The site on this RelE family toxin from an unclassified Microbacterium posed a mixed chemical problem: its helices and neighbouring strands set aromatic and aliphatic side chains, which favour burial, right beside polar groups that need water or a hydrogen-bond partner. The binder was a nanobody (VHH), numbered here sequentially along its chain. Every structure and every conclusion about binding below was computed, not measured.

Target: MNWVTSFADSAWRDFDGLPPKIAQAIVEFTVHTLPENPLRMSKPLLEDFEGLQSARRGDYRVLFYLEEPNQLIVVRARHRRDAYRPPAPGMN

Starting nanobody: QVQLQESGGGLVQAGGSLRLSCAASGTISSIYLWGWYRQAPGKERELVASIFSSGRIYYADSVKGRFTISRDNAKNTVYLQMNSLKPEDTAVYYCAVYAYLSGSSSSLYQYWGQGTQVTVSS

Here is the predicted structure of the unmutated complex.
């Protein structure tokens, strides 16, 4: 309930490549919707992406991790065709 | 924190024009995204137009070609020029920003203005 969203540098670069309508929708989703129940609204990733969660917004994917006590850190926001392209984005 | 001051609303006849302004002040490090939203009675709030720090712009289909968003970074102000107004544009218009605060560069916060009434009569 208390999760506060922030965006890593990698996520900022991804937003610059998205259509404006999509970028707007993802910002709203990650700031207002996803923090309400991030683990329920996402799935854990495996292998090179282990430690990250993936949430779906239409044809797009938002990769994030949770950092206690209350940080939701978005590291990637891409179309599903590119969302899991190596290398995985860094985590703290 | 951040305060948003909206102005420019009012009553106008269909086919007319209005220009909304929204000035931001407070402990702002940077503004990533400006947005104009509207809410008519009994309806959900909807995004009308937005402009990113990069200069990229989004318009809702219902206003594309009639509304123009612009900004003045020196004044921390965003504008919405509304032309060819229709009765269905009648709503309370809200300015909102997603901004980083001074002293807190890792968190993106949203702030809202109090809204300004736009009424378009036939």
């Amino acid at each position: 309930m208390n999760w506060v969203t922030s965006f890593a540098d990698s996520a900022w670069r991804d937003f610059d490549g998205l259509p404006p309508k999509i970028a707007q929708a993802i910002v709203e989703f990650t700031v207002h919707t996803l923090p309400e129940n991030p683990l329920r609204m996402s799935k854990p990733l495996l292998e090179d992406f282990e430690g990250l969660q993936s949430a779906r917004r239409g044809d797009y994917r938002v990769l994030f991790y949770l950092e206690e006590p209350n940080q939701l850190i978005v590291v990637r926001a891409r179309h599903r065709r590119d969302a899991y392209r190596p290398p995985a984005p860094g985590m703290n | 924190q951040v305060q948003l001051q909206e102005s420019g609303g009012g009553l106008v006849q269909a086919g007319g024009s209005l220009r909304l302004s929204c000035a931001a002040s407070g402990t702002i490090s940077s503004i990533y995204l400006w947005g104009w939203y509207r809410q008519a009675p009994g309806k959900e709030r909807e995004l009308v137009a937005s402009i990113f720090s990069s200069g990229r712009i989004y318009y809702a289909d219902s206003v594309k070609g009639r509304f123009t968003i612009s900004r003045d970074n020196a004044k921390n102000t965003v504008y919405l020029q509304m032309n060819s107004l229709k009765p269905e544009d009648t709503a309370v218009y809200y300015c909102a920003v997603y901004a980083y605060l001074s002293g807190s560069s890792s968190s993106l916060y949203q702030y809202w203005g109090q809204g300004t009434q736009v009424t378009v009569s036939s």

In the starting model, binder residues Y37, L47, S50, F52 and L33 surrounded target Q24, while R56 and Y58 covered target P20. CDR3 reached target W12, the V27–H32 stretch of helix and the strand from V4 to F7. Each step changed the binder and was compared with the running best.

With F52M+Y100K in place, predicted binding fell. In CDR2, F52 had rested on target P20, A23 and Q24, whereas methionine touched F15 and A23. In CDR3, Y100 had packed against and hydrogen-bonded to target W12, but lysine found no lasting partner. Losing either ring could have been costly.

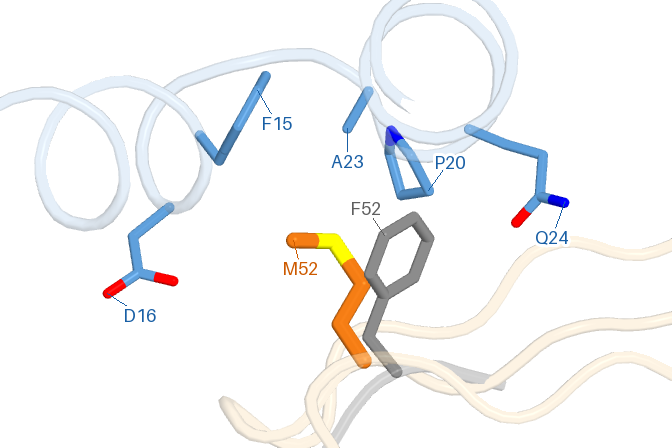
F52M beside target F15, P20, A23 and Q24, with the old side chain gray, the new one orange and target residues blue. The close-ups each come from a single predicted structure, whose polar contacts are dashed; the description keeps to bonds found in a majority of the models.

Once L33R+Y100F was made, the binder was predicted to grip far more loosely. No reliable docking emerged. L33 in CDR1 had lain against target Q24, where a long cation may fit poorly, while Y100F removed the hydroxyl next to target W12. This step could not separate the two.

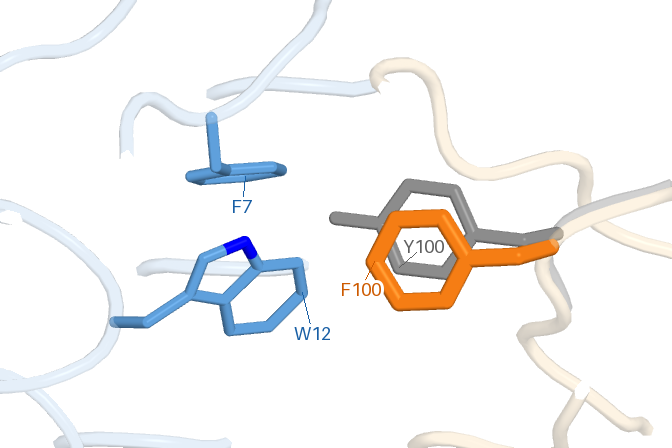
Y100F near target F7 and W12, with the variant laid onto the earlier pose.

The S50D+Y98F variant was modelled as a much weaker binder. Its position on the target was uncertain. S50 in CDR2 had hydrogen-bonded to target Q24, and aspartate may have buried a charge there. Y98 in CDR3 had covered target V27 and V31 and bonded to H32, a polar link that a phenylalanine side chain cannot supply.

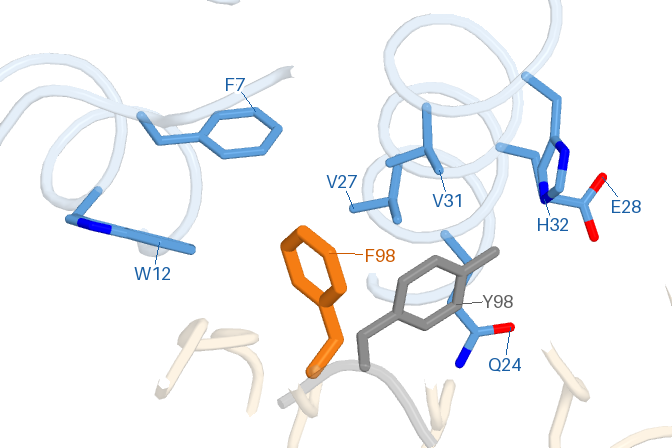
Y98F with target Q24, V27, E28, V31 and H32.

Y98D+Q110T was expected to weaken binding severely. Both CDR3 residues had hydrogen-bonded to target H32, and no dependable complex formed without them. Aspartate seemed a poor match for the target's valines and nearby E28, and threonine may have been too short to reach H32.

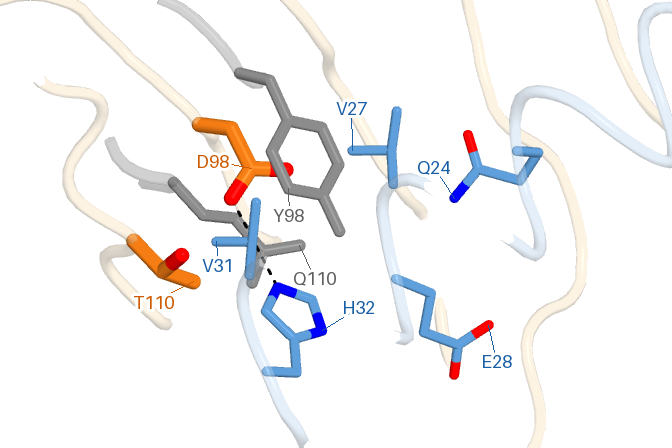
Y98D+Q110T with target V27, E28, V31 and H32.

The computed reading on L33Q was a large loss of affinity. The binder no longer settled convincingly on the target. As a lone change, it suggested that this position needed a nonpolar side chain, even though its target neighbour Q24 was polar.

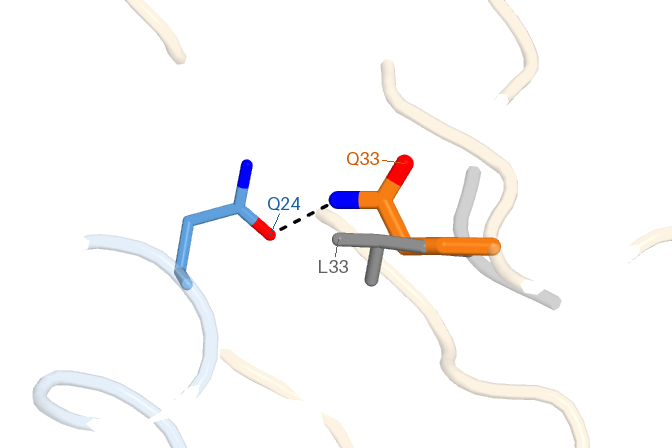
L33Q beside target Q24.

The S107G variant was predicted to bind more tightly than the running best. This CDR3 serine had only grazed target V4, T5, S6 and Q71, and glycine still skimmed the first three. Elsewhere, binder L33 gained packing on target V27 and Y98 on H32, while Y100 lost its hydrogen bond to W12. Removing the side chain perhaps let the loop seat better. S107G was carried forward.

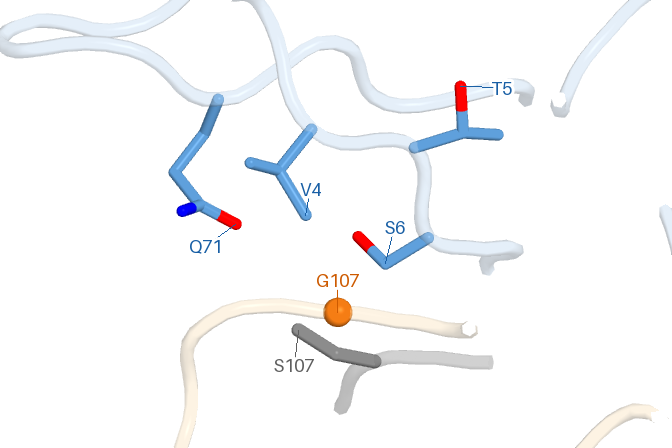
S107G near target V4, T5, S6 and Q71.

With Y98S+Y100T in place, predicted binding dropped steeply. No trustworthy arrangement was found. Y98 had covered target V27, V31 and H32, and Y100 had by then touched S6 and W12 and bonded to the F7 backbone. Small hydroxyl side chains probably could not fill the space of these rings.

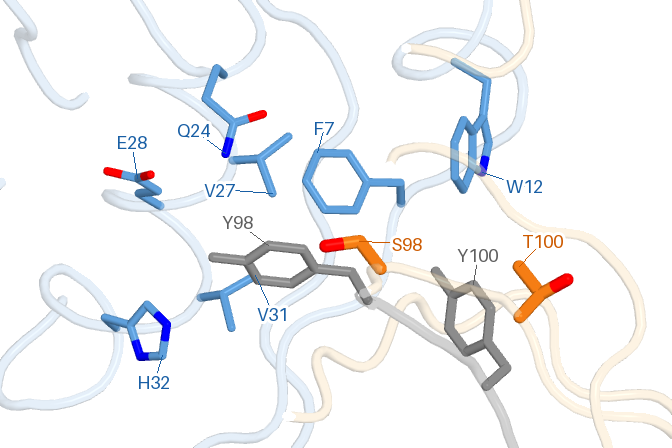
Y98S+Y100T with target F7, W12, V27, V31 and H32.

After Y100L+G107D, the modelled grip was looser. Leucine kept none of the tyrosine's contacts steadily, which suggested that hydrophobicity alone was insufficient beside target W12. D107 pressed on target V4, a poor partner for a charge. Binder F52 picked up target P20 and L108 picked up W12, but L33 left V27.

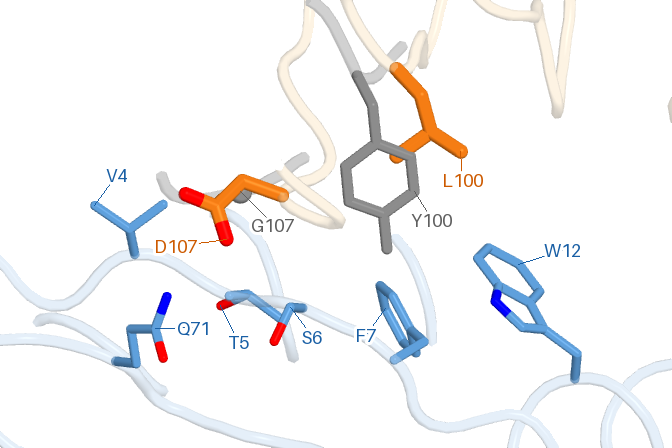
Y100L+G107D with target V4, T5, S6, F7 and W12.

The S105P variant seemed no different as a binder in the model. Serine in CDR3 had just brushed target Q71, and proline had no regular contact, so little was apparently at stake. Binder R56 also lost its bond to the target F15 backbone. The change was not kept.

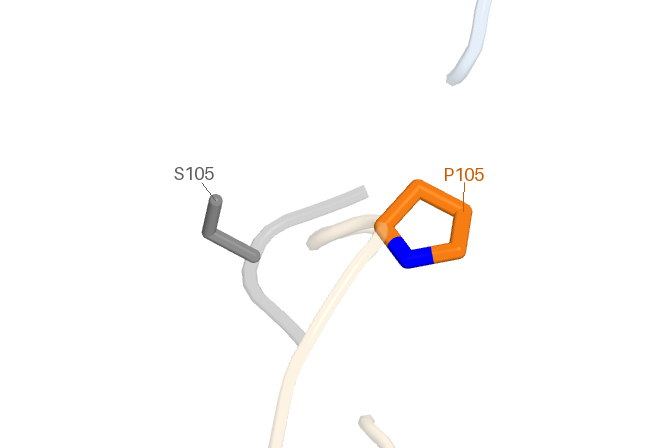
S105P with the old binder laid onto the new pose and no target residue close enough to draw.

Y32R+F52Y was expected to weaken binding greatly. Y32 in CDR1 had spanned target W12, F15 and V27, whereas arginine touched only W12. Y52 kept target A23 and traded packing on Q24 for a bond to its backbone. Binder L108 gained target W12, but Y100 lost it and L33 lost V27. The added polarity plausibly disrupted a hydrophobic patch.

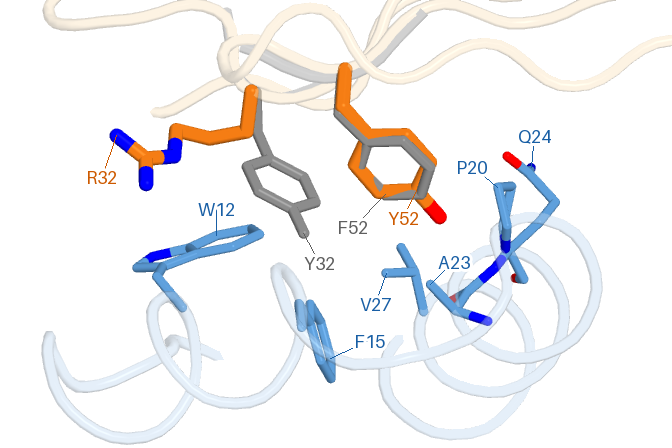
Y32R+F52Y with target W12, F15, A23, Q24 and V27.

For F52S+S105P, the prediction was a heavy loss of affinity. The binder docked differently, with S52 bonding to target E28 instead of covering A23 and Q24, and P105 again making no stable contact. Since S105P alone had been neutral, loss of the ring at 52 was the likely cause.

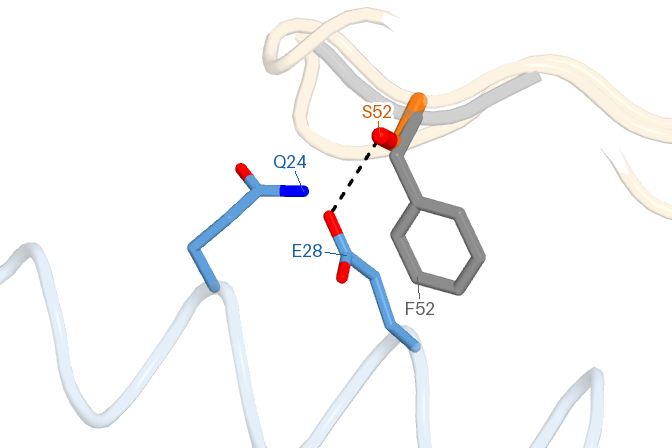
F52S with target Q24 and E28, the old binder laid onto the new pose.

The S106G+Q110F variant bound more tightly than the running best in the prediction. F110 gave up glutamine's hydrogen bond to target H32 but still packed there, plausibly ring against ring. Position 106 in CDR3 went from grazing target V4 and Q71 to grazing S6. Binder S105 gained a bond to target Q71, and Y100 lost its bond to the F7 backbone. Both changes were kept, their separate contributions unknown.

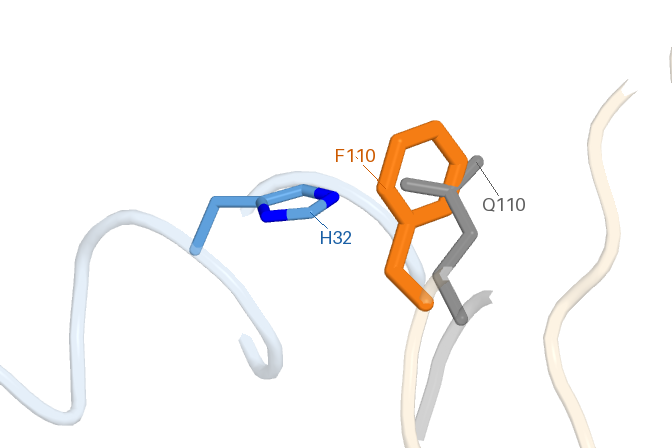
Q110F beside target H32.

With Y58W+G107N in place, computed binding fell sharply. Tryptophan in CDR2 covered target P20 and K21 as tyrosine had. N107 pushed against target V4, and binder S105 lost its bond to Q71. Crowding at the strand was possible, but the contacts did not explain so large a loss.

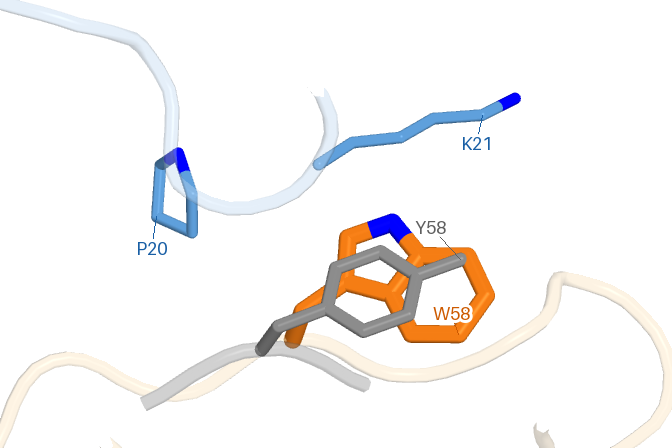
Y58W with target P20 and K21.

Once G107D+Y109D was made, the expected grip was far looser. The model could not place the binder with confidence. G107 had skimmed the target strand and Y109 had packed on its V4, so two carboxylates were probably unwelcome by that nonpolar side chain.

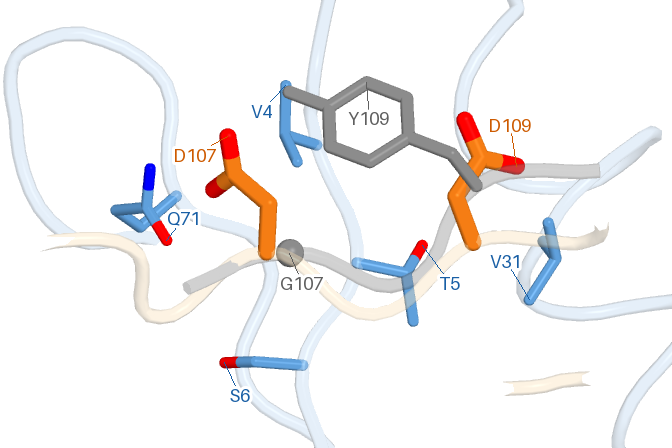
G107D+Y109D with target V4, T5, S6 and V31.

Modelled with the target, F52R+Y98Q appeared to be a much weaker binder. Its docking was unresolved. Flexible polar chains had replaced the rings over target P20, A23 and Q24 and over V27, V31 and H32, presumably sacrificing nonpolar burial at both patches.

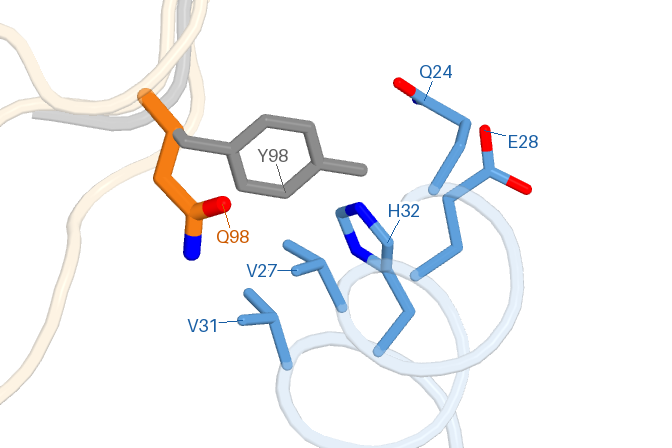
Y98Q with target V27, E28, V31 and H32, the variant laid onto the earlier pose.

Y100F+S102R was expected to improve binding. F100 packed on target W12 like the tyrosine, which by then made no hydrogen bond to the target, so the hydroxyl may have been dispensable. Position 102 in CDR3 had no persistent contact as either residue, and the contacts left the gain unexplained. Both changes were carried forward. In hindsight, L33R was the likelier cause of the earlier loss with Y100F.

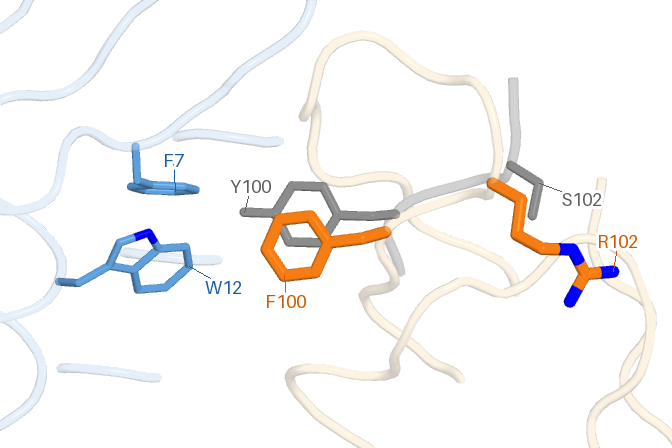
Y100F+S102R with target F7 and W12.

The computed result for Y32Q+R56S was a large drop in affinity. Q32 still touched target W12, though without a ring. R56 in CDR2 had bonded to the backbone of target F15, D16 and L18 and packed on P20, whereas serine hardly reached P20. Binder F52 shifted from target P20 to V27. Either change could have been responsible.

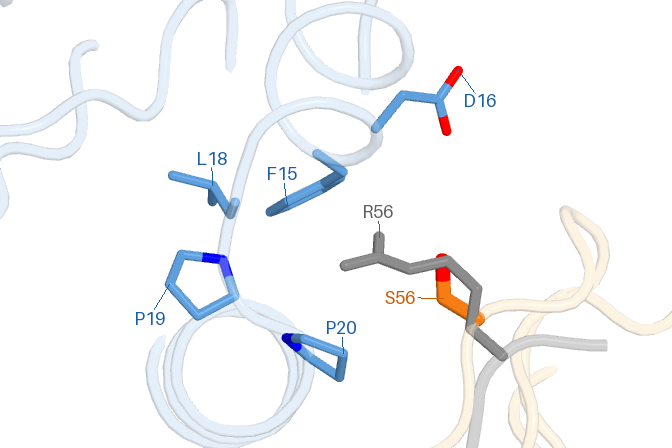
R56S with target F15, D16, L18 and P20.

The R56S+I57T variant was predicted to bind about as tightly as the running best. The arginine's backbone bonds vanished again, and position 57 in CDR2 only brushed target P20 before and after. Unless threonine compensated, those bonds added little, which pointed to Y32Q in the previous step. Neither change was kept.

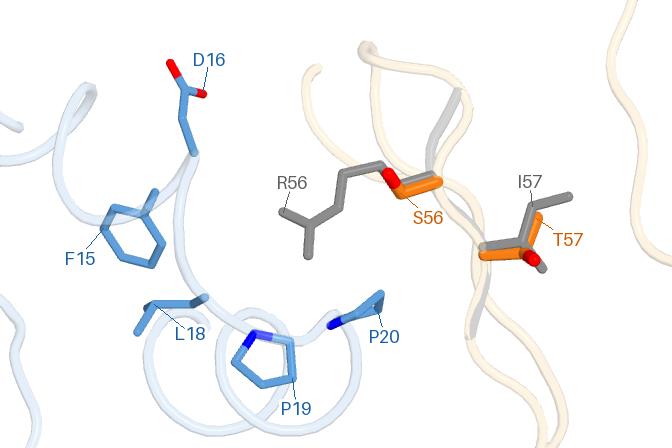
R56S+I57T with target F15, D16, L18 and P20.

With F52L+Y58G in place, predicted binding fell a long way. No credible complex remained. The two CDR2 rings had together covered target P20, K21, A23 and Q24, and leucine and glycine probably left too much of that surface bare.

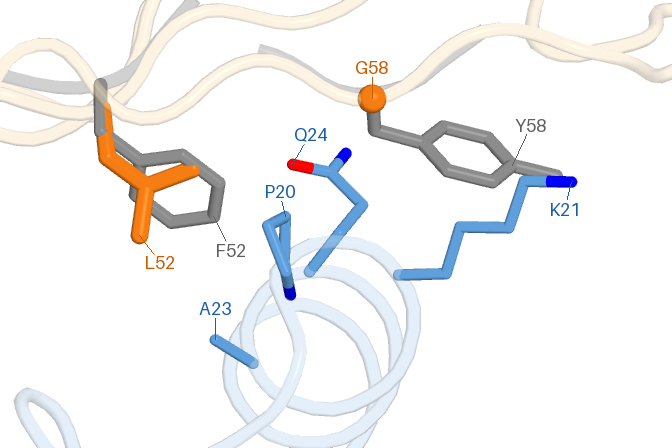
F52L+Y58G with target P20, K21, A23 and Q24.

The overall best design carried Y100F+S102R+S106G+S107G+Q110F, all in CDR3. It had a confidently modelled interface and was predicted to bind far better than the start.

Final nanobody: QVQLQESGGGLVQAGGSLRLSCAASGTISSIYLWGWYRQAPGKERELVASIFSSGRIYYADSVKGRFTISRDNAKNTVYLQMNSLKPEDTAVYYCAVYAFLRGSSGGLYFYWGQGTQVTVSS

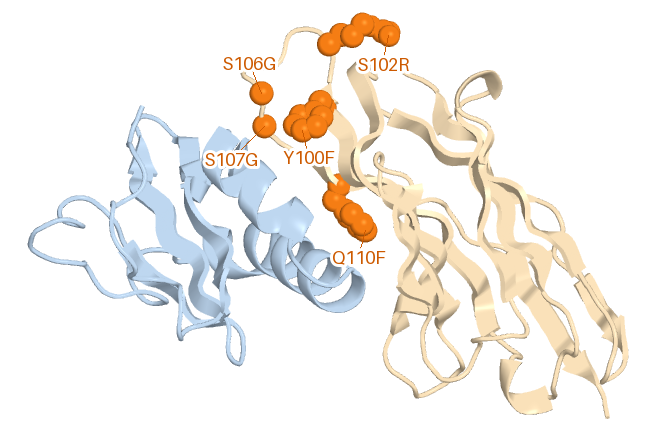
The final complex, with the target pale blue, the binder pale orange and side chains that differ from the start as orange spheres.

Overall, the predictions favoured aromatic cover of the target's helices: binder Y32 and F100 on W12, F52 and Y58 over P20–Q24, Y98 across V27–H32, and F110 on H32. Most of that evidence came from paired changes. The clearest single results favoured nonpolar leucine at binder position 33, by target V27, and glycine at 107, by the strand, where binder L108 and Y109 also made contact. Binder Y37 and S50 supplied neutral hydrogen-bond partners for target Q24, with Y37 also bonding to E28, though neither was tested alone. Binder positions 56, 57 and 105 appeared more tolerant. The predictions argued against replacing the interface rings with charged, small or aliphatic side chains, making position 33 polar, or adding bulk at 107.